# Swapping residues in a minibinder against VasD

Our target was the type VI secretion system protein VasD, from Reinekea.

Target sequence: MFVTGKNISRRLKFGSSLCVLLFLLGCSSPSLKVQLEAQSQLNQDVQGDSYSVLVRFYQLTDPAIFEKASKSSLFNEDESLLGVTLVGKEELMVSPGLATELNMPKVDETRYLGVVAFYRDASSKNQMAVAKVKSGKLAKTTKLDLLLNKNELFLTYQ

Starting binder sequence: HSSDEEVTEEELEKARKEVEQYLREYLKQQGYSEEEIEEKIKQFNAKADEKDMQDFLKEYLKNPEAYKSPSYLAYVEANFIPQ

A model of the two together, with the target as the first chain:
């Protein structure tokens, strides 16, 4: 008489927990990550006082209208001007010396991120910028650096 | 309505007080204390005679209704209240 088999296979009851985790992962959307750094000498007047600056971020399907726009037309008429190319919009007041990471949910149709800063002195040409965004339903997160100085902005890939 | 080049000093002062009222409401909604709001409004009003303020108020008078928008009031706070 032989005692056979202590090989009782444990039935895995992990399927429901794994399914829950997969659904949660499937519900997350890709993002745009912007590392924002503003200098302490920001948006200065002629006396050297620093001011906050209003910054807009546009998620765009095509950059052409944005790139040719005036800052005044963007401030006053951005939605009608950008029309169907505009698929997302965010706005932030940036204080002197701010250093933060912005995490924006990406709209699927987004191909470009347009950035405009509404400085007191609008004479500089480097107050608008565009970056191409990774696109597609499975696209990885796009990571950008945004630098704001006295009267200019610079948008670069990380 | 009046021409853009003939806006009187009295009209500019009235416009500035209208903007001040919108700005007070905006700052309250942003969560500033009454003491903070009064200091910010004092700084805004200290700009009353500057060319930049007068030019802004002339633009305001072209479309005052726009200044019920938080975006326009954020612009005002940014550019007329120093940090």
């Amino acid at each position: 008489m032989f005692v056979t088999g202590k090989n009782i296979s444990r039935r895995l009851k992990f399927g429901s927990s794994l399914c829950v985790l997969l659904f949660l992962l499937g519900c997350s959307s890709p993002s745009l990550k912007v590392q924002l750094e503003a200098q302490s000498q920001l948006n200065q007047d002629v006396q050297g006082d620093s001011y906050s600056v209003l910054v807009r971020f546009y998620q765009l399907t095509d950059p052409a209208i944005f790139e040719k726009a005036s800052k005044s037309s963007l401030f006053n008429e951005d939605e009608s001007l950008l029309g169907v190319t505009l698929v997302g919009k965010e706005e932030l007041m940036v204080s002197p010396g701010l250093a933060t990471e912005l995490n924006m949910p990406k709209v699927d149709e987004t191909r470009y991120l347009g950035v405009v800063a509404f400085y007191r002195d609008a004479s500089s040409k480097n107050q608008m910028a565009v970056a191409k965004v990774k696109s597609g339903k499975l696209a990885k997160t796009t990571k950008l650096d945004l630098l704001l100085n006295k009267n200019e902005l610079f948008l670069t890939y990380q | 309505h009046s021409s853009d080049e003939e806006v009187t000093e009295e009209e500019l002062e009235k416009a500035r007080k209208e903007v001040e009222q919108y700005l007070r409401e905006y700052l309250k909604q942003q969560g500033y204390s009454e003491e903070e709001i009064e200091e910010k409004i004092k700084q805004f009003n200290a700009k009353a005679d500057e060319k930049d303020m007068q030019d802004f108020l002339k633009e305001y008078l072209k479309n005052p209704e726009a200044y019920k928008s938080p975006s326009y009031l954020a612009y005002v706070e940014a550019n007329f209240i120093p940090q």

Every structure and outcome here was predicted by computer, and nothing was measured in a lab.

## Tyrosine 72 to threonine

We begin in the binder's fifth helix, where swapping tyrosine 72 to threonine was predicted to be deleterious. In the parent, meaning the best design so far, this tyrosine did two jobs: it rested against the target's Phe75 and hydrogen-bonded to the target's Asn76. Threonine kept contact with Phe75 but lost the bond. It does have a hydroxyl, but probably on too short a side chain to reach.

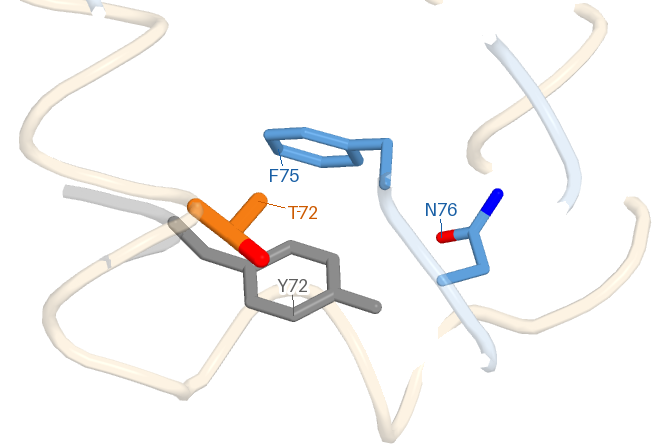
Tyrosine 72 to threonine beside the target's Phe75 and Asn76, with the old side chain gray, the new one orange and target residues blue. Throughout, dashed lines are the polar contacts of just the one model drawn; the text counts only contacts that most of the models share.

## Tyrosine 72 to phenylalanine

The next candidate changed tyrosine 72 to phenylalanine, and the prediction was again deleterious. Notice that this kept the ring and removed only the hydroxyl. The bond to the target's Asn76 disappeared, and the ring now merely grazed Phe75. Together, the two swaps suggest that this position needed a hydroxyl held out at tyrosine's length. We kept the tyrosine.

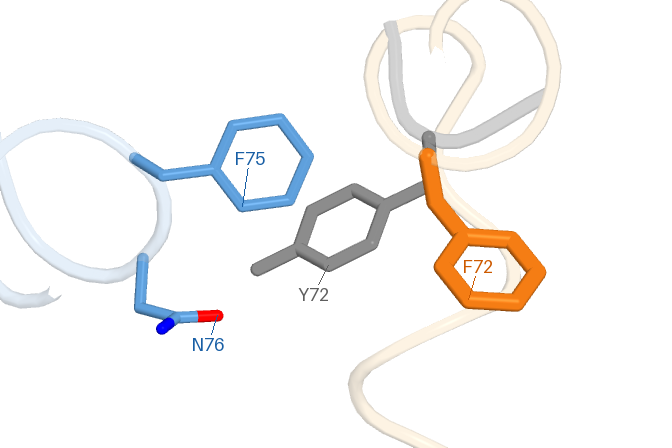
Tyrosine 72 to phenylalanine, with the target's Phe75 and Asn76.

## Tyrosine 75 to glutamate

One helical turn along, tyrosine 75 to glutamate was predicted to be strongly deleterious. The binder's Tyr75 had nestled against two aromatic target residues, Phe75 and Phe118. With glutamate there, the complex could not be modelled reliably, so we have no new contacts to inspect. A likely reason is that a carboxylate, which prefers water, makes a poor partner for two oily rings.

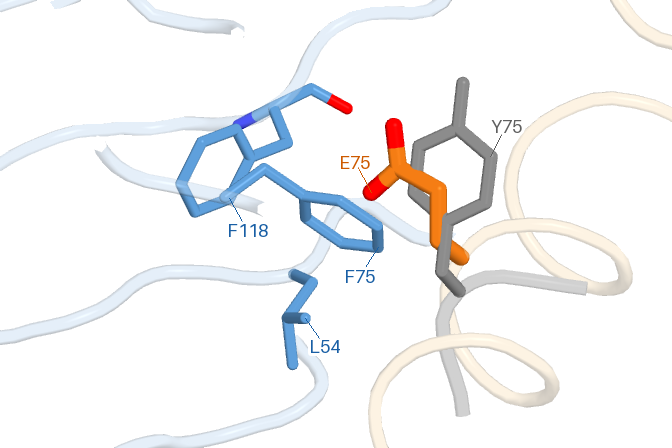
Tyrosine 75 to glutamate, with the target's Leu54, Phe75 and Phe118.

## Proline 82 to lysine

In the binder's C-terminal loop, proline 82 to lysine also came out as strongly deleterious in the prediction. Proline had lain against the target's Tyr51, whereas the lysine candidate had no trustworthy placement on the target. Proline both stiffens a backbone and offers a compact nonpolar face, and a long, flexible, charged residue may have given up both advantages.

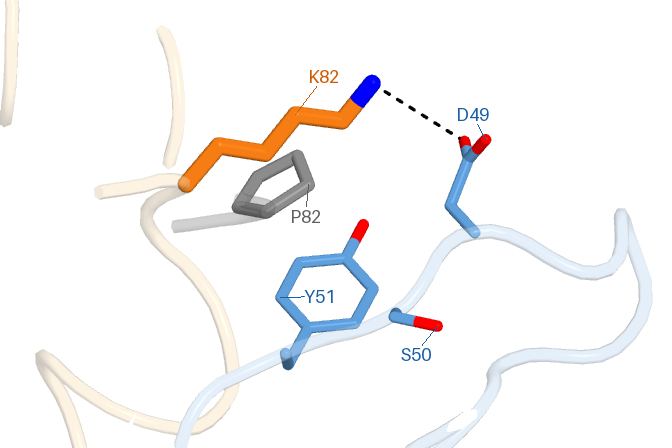
Proline 82 to lysine, with the target's Asp49, Ser50 and Tyr51.

## Isoleucine 81 to asparagine

Next door, swapping isoleucine 81 to asparagine had a large deleterious effect in the model. Isoleucine had only brushed the target's Tyr51, yet with asparagine the binding arrangement became uncertain. So faint a contact hardly explains that. Perhaps the branched, nonpolar side chain helped shape the binder's tail. After all this, our parent was still the starting design.

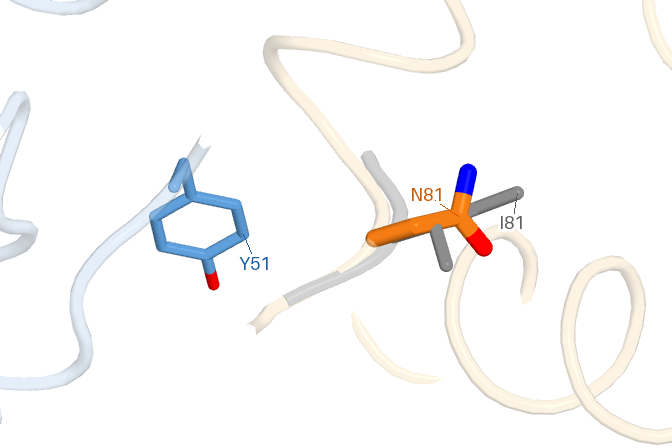
Isoleucine 81 to asparagine, with the target's Tyr51.

## Glutamate 77 to glutamine

Back in the fifth helix, glutamate 77 to glutamine was predicted to be beneficial. Both side chains leaned on the target's Met93. Glutamine has nearly the same shape without the charge, which may sit more comfortably beside a nonpolar methionine. Farther away, the binder's Gln83 also picked up a hydrogen bond to the target's Ser52. This candidate became the parent.

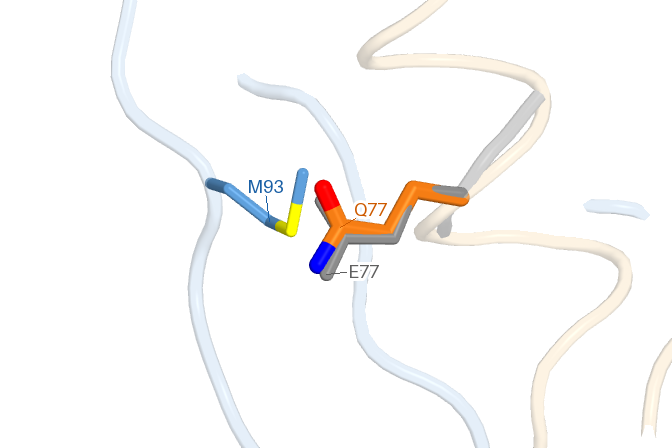
Glutamate 77 to glutamine, with the target's Met93.

## Threonine 8 to serine and glutamate 50 to aspartate

Here two loop swaps arrived together, threonine 8 to serine and glutamate 50 to aspartate, and the pair was predicted to be beneficial. Position 8 had no lasting contact with the target in either form. Position 50 stayed negative, and stayed near the target's negative Asp45. The contacts therefore don't explain the gain, and we cannot credit either swap alone. Both were carried forward.

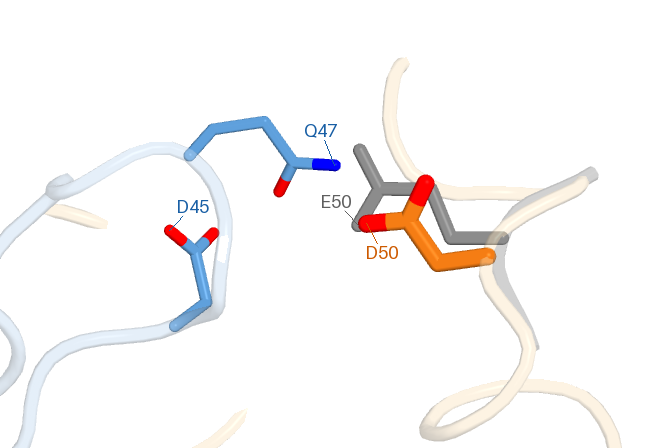
Glutamate 50 to aspartate, with the target's Asp45 and Gln47.

## Serine 71 to alanine

For serine 71 to alanine, in the fifth helix, the predicted effect was strongly deleterious. The serine had hydrogen-bonded to Glu91, on a strand of the target. Alanine, lacking the hydroxyl, made only glancing contact with the target's Arg56 and Phe75. A carboxylate is a good hydrogen-bond acceptor, and removing its partner plausibly accounts for the drop. Serine stayed.

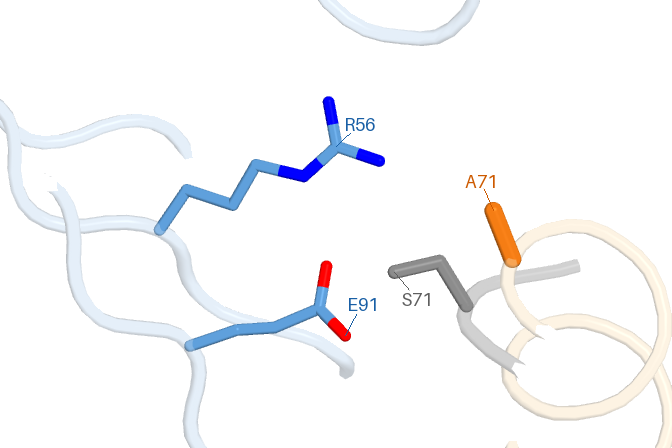
Serine 71 to alanine, with the target's Arg56 and Glu91.

## Histidine 1 to serine

At the binder's N-terminus, histidine 1 to serine was predicted to be neutral. Neither residue engaged the target consistently, so there was presumably little to gain or lose. The parent went on unchanged.

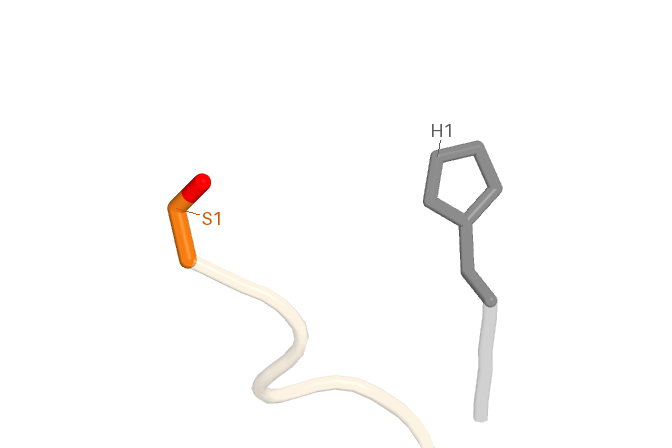
Histidine 1 to serine, with the old binder laid onto the new pose and no target residue near enough to draw.

## Aspartate 52 to phenylalanine

Now to the binder's third helix, where aspartate 52 to phenylalanine was predicted to be beneficial. Aspartate had both pressed against the target's Arg120 and formed a salt bridge with it. Phenylalanine gave up the bridge and kept the packing. Why might that help? Arginine's flat, charged end can pair well with an aromatic ring, while an exposed salt bridge must compete with water.

Other things shifted too. The binder's Lys47 gained a hydrogen bond to the target's Tyr51, and the binder's Asp50 was no longer close to the target's Asp45. The benefit may thus have had several sources. This became our new parent.

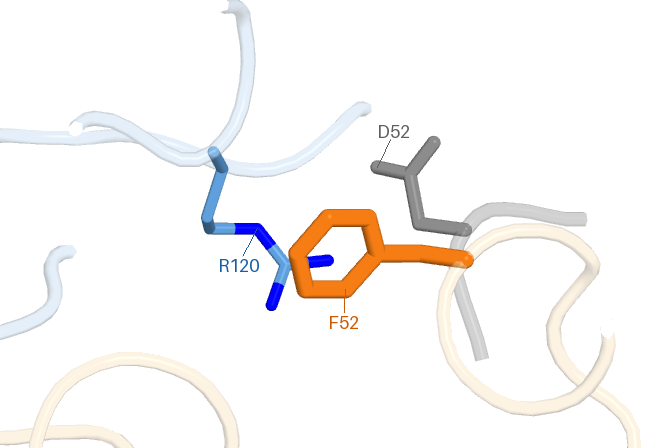
Aspartate 52 to phenylalanine, with the target's Arg120.

## Phenylalanine 80 to isoleucine and proline 82 to glutamine

This candidate combined phenylalanine 80 to isoleucine, in the fifth helix, with proline 82 to glutamine, in the tail. Together they were predicted to be strongly deleterious. Locally, little looked amiss. Phenylalanine had skimmed the target's Tyr51, and isoleucine skimmed both Tyr51 and Arg120. Glutamine kept proline's packing on the target's Asp49 and Tyr51 and added a hydrogen bond to the backbone of Ser50. The binder's Ala78 even gained a backbone bond with the target's Ser52.

But look farther out. The binder's Lys47 lost its salt bridge to the target's Asp45, its Asn79 lost a bond to the backbone of the target's Phe118, and its Gln83 lost the backbone pairing with the target's Ser50. The binder seems to have settled differently. Losing proline would fit the earlier lysine result, but we cannot separate these two swaps, and neither was kept.

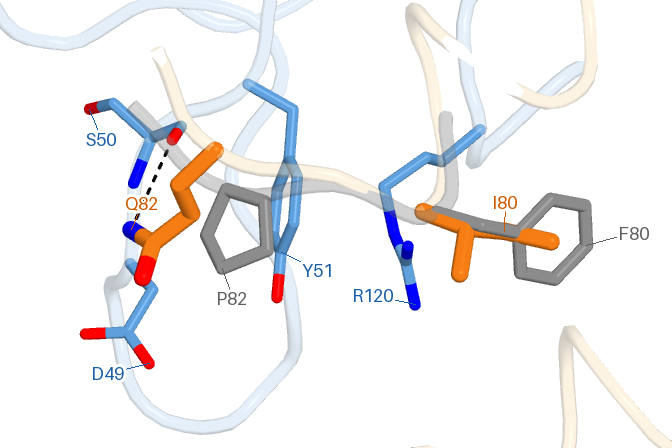
Phenylalanine 80 to isoleucine and proline 82 to glutamine, with the target's Asp49, Ser50, Tyr51 and Arg120.

## Alanine 74 to methionine

The prediction for alanine 74 to methionine, in the fifth helix, was neutral. Alanine had been just within reach of the target's Leu54, Glu91 and Met93, while methionine made firmer contact with Leu54. That extra nonpolar packing may have been offset by the cost of pinning down a flexible side chain. The parent retained alanine.

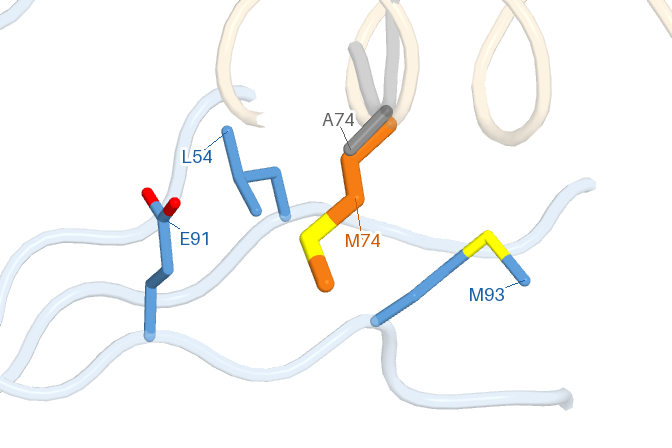
Alanine 74 to methionine, with the target's Leu54, Glu91 and Met93.

## Serine 71 to tyrosine

Swapping serine 71 to tyrosine was predicted to be deleterious. Tyrosine lay against the target's Glu91 without making serine's hydrogen bond. Elsewhere, the binder's Ala74 packed onto the target's Leu54, and the binder's Asp50 came near the target's Asp45 again. So both alanine and tyrosine lost the bond, and both fell behind their parents. Tyrosine's packing may have offered some compensation, but its hydroxyl was apparently in the wrong place. We stayed with serine.

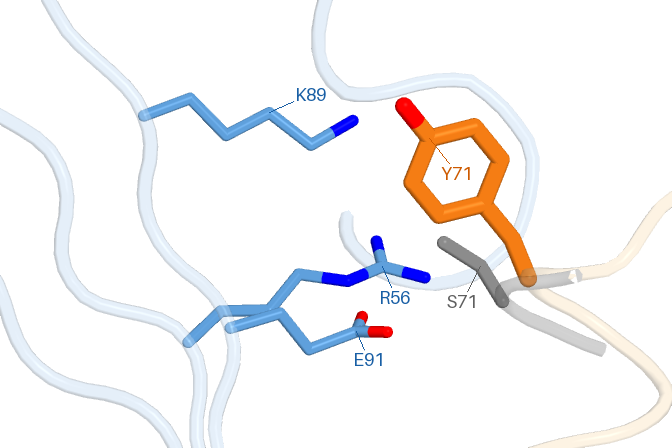
Serine 71 to tyrosine, with the target's Arg56, Lys89 and Glu91.

## Histidine 1 to serine, on the Phe52 parent

Tried on this newer parent, histidine 1 to serine was once more predicted to be neutral. Position 1 still had no persistent partner on the target. The binder's Asp50 approached the target's Asp45 here as well, at no evident cost, which cautions us against reading much into that pair of like charges. Histidine remained.

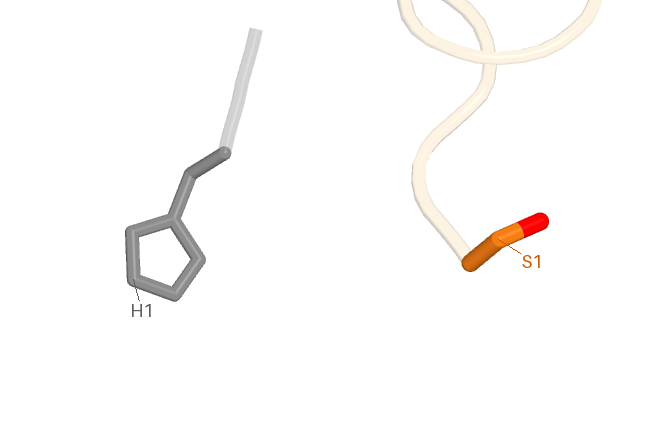
Histidine 1 to serine, with the old binder overlaid on the new pose and no target residue in range to draw.

## Asparagine 79 to aspartate

In the fifth helix, asparagine 79 to aspartate was predicted to be strongly deleterious. Asparagine had hydrogen-bonded to the target's Asn43 and to the backbone of Phe118. It had also packed against the target's Arg120 and bonded to it through its own backbone. The aspartate candidate yielded no dependable model of the complex. Although similar in shape, aspartate's side chain cannot normally donate a hydrogen bond, and that probably outweighed any attraction to the arginine. The swap was dropped.

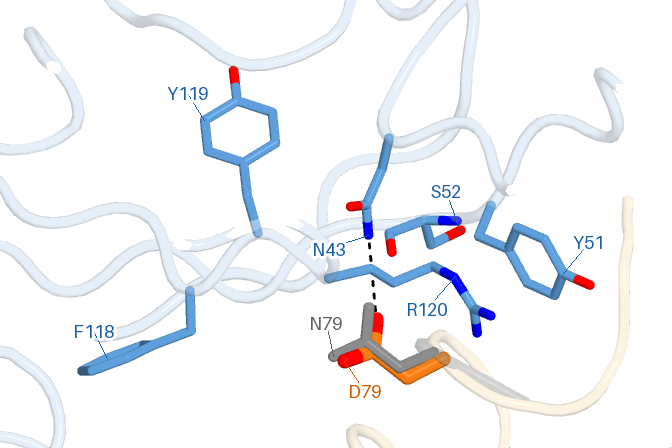
Asparagine 79 to aspartate, with the target's Asn43, Tyr51, Ser52, Phe118, Tyr119 and Arg120.

## The resulting design

The best design carried four swaps: threonine 8 to serine, glutamate 50 to aspartate, aspartate 52 to phenylalanine and glutamate 77 to glutamine. Together they were predicted to be strongly beneficial relative to the start, and the interface was modelled with confidence.

Final binder sequence: HSSDEEVSEEELEKARKEVEQYLREYLKQQGYSEEEIEEKIKQFNAKADDKFMQDFLKEYLKNPEAYKSPSYLAYVQANFIPQ

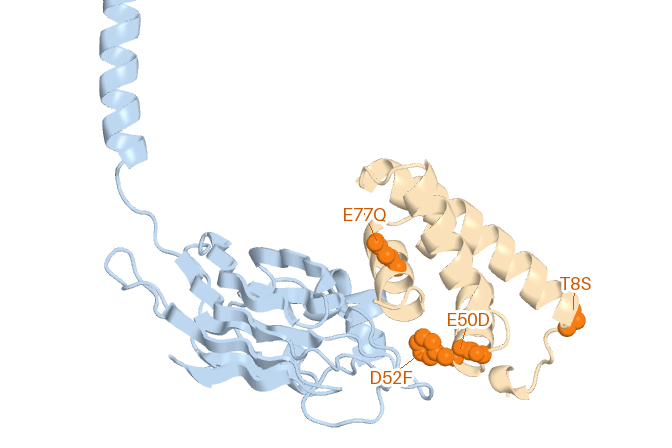
The whole final complex, with the target pale blue, the binder pale orange and the side chains that differ from the start as orange spheres.

## What VasD wants from a binder

So what should we take away? The predictions favor a binder whose fifth helix carries most of the interface, with precisely placed polar groups. That means a small hydroxyl at 71 for the target's Glu91, tyrosine at 72 for its Phe75 and Asn76, and an amide at 79 for its Asn43 and Phe118 backbone. They also favor a ring at 75 against the target's two phenylalanines, neutral glutamine at 77 beside its Met93, and phenylalanine at 52 against its Arg120.

Around the target's Tyr51, they favor keeping the binder's Ile81 and Pro82. The binder's Lys47 and Gln83 also gripped that target loop in the final model, though neither was varied.

They argue against acids at binder positions 75, 77 and 79, against the polar replacements tried in the tail, and against trading the hydrogen bonds at 71 and 72 for packing alone. Extra bulk at 74 and a serine at the N-terminus offered no predicted advantage.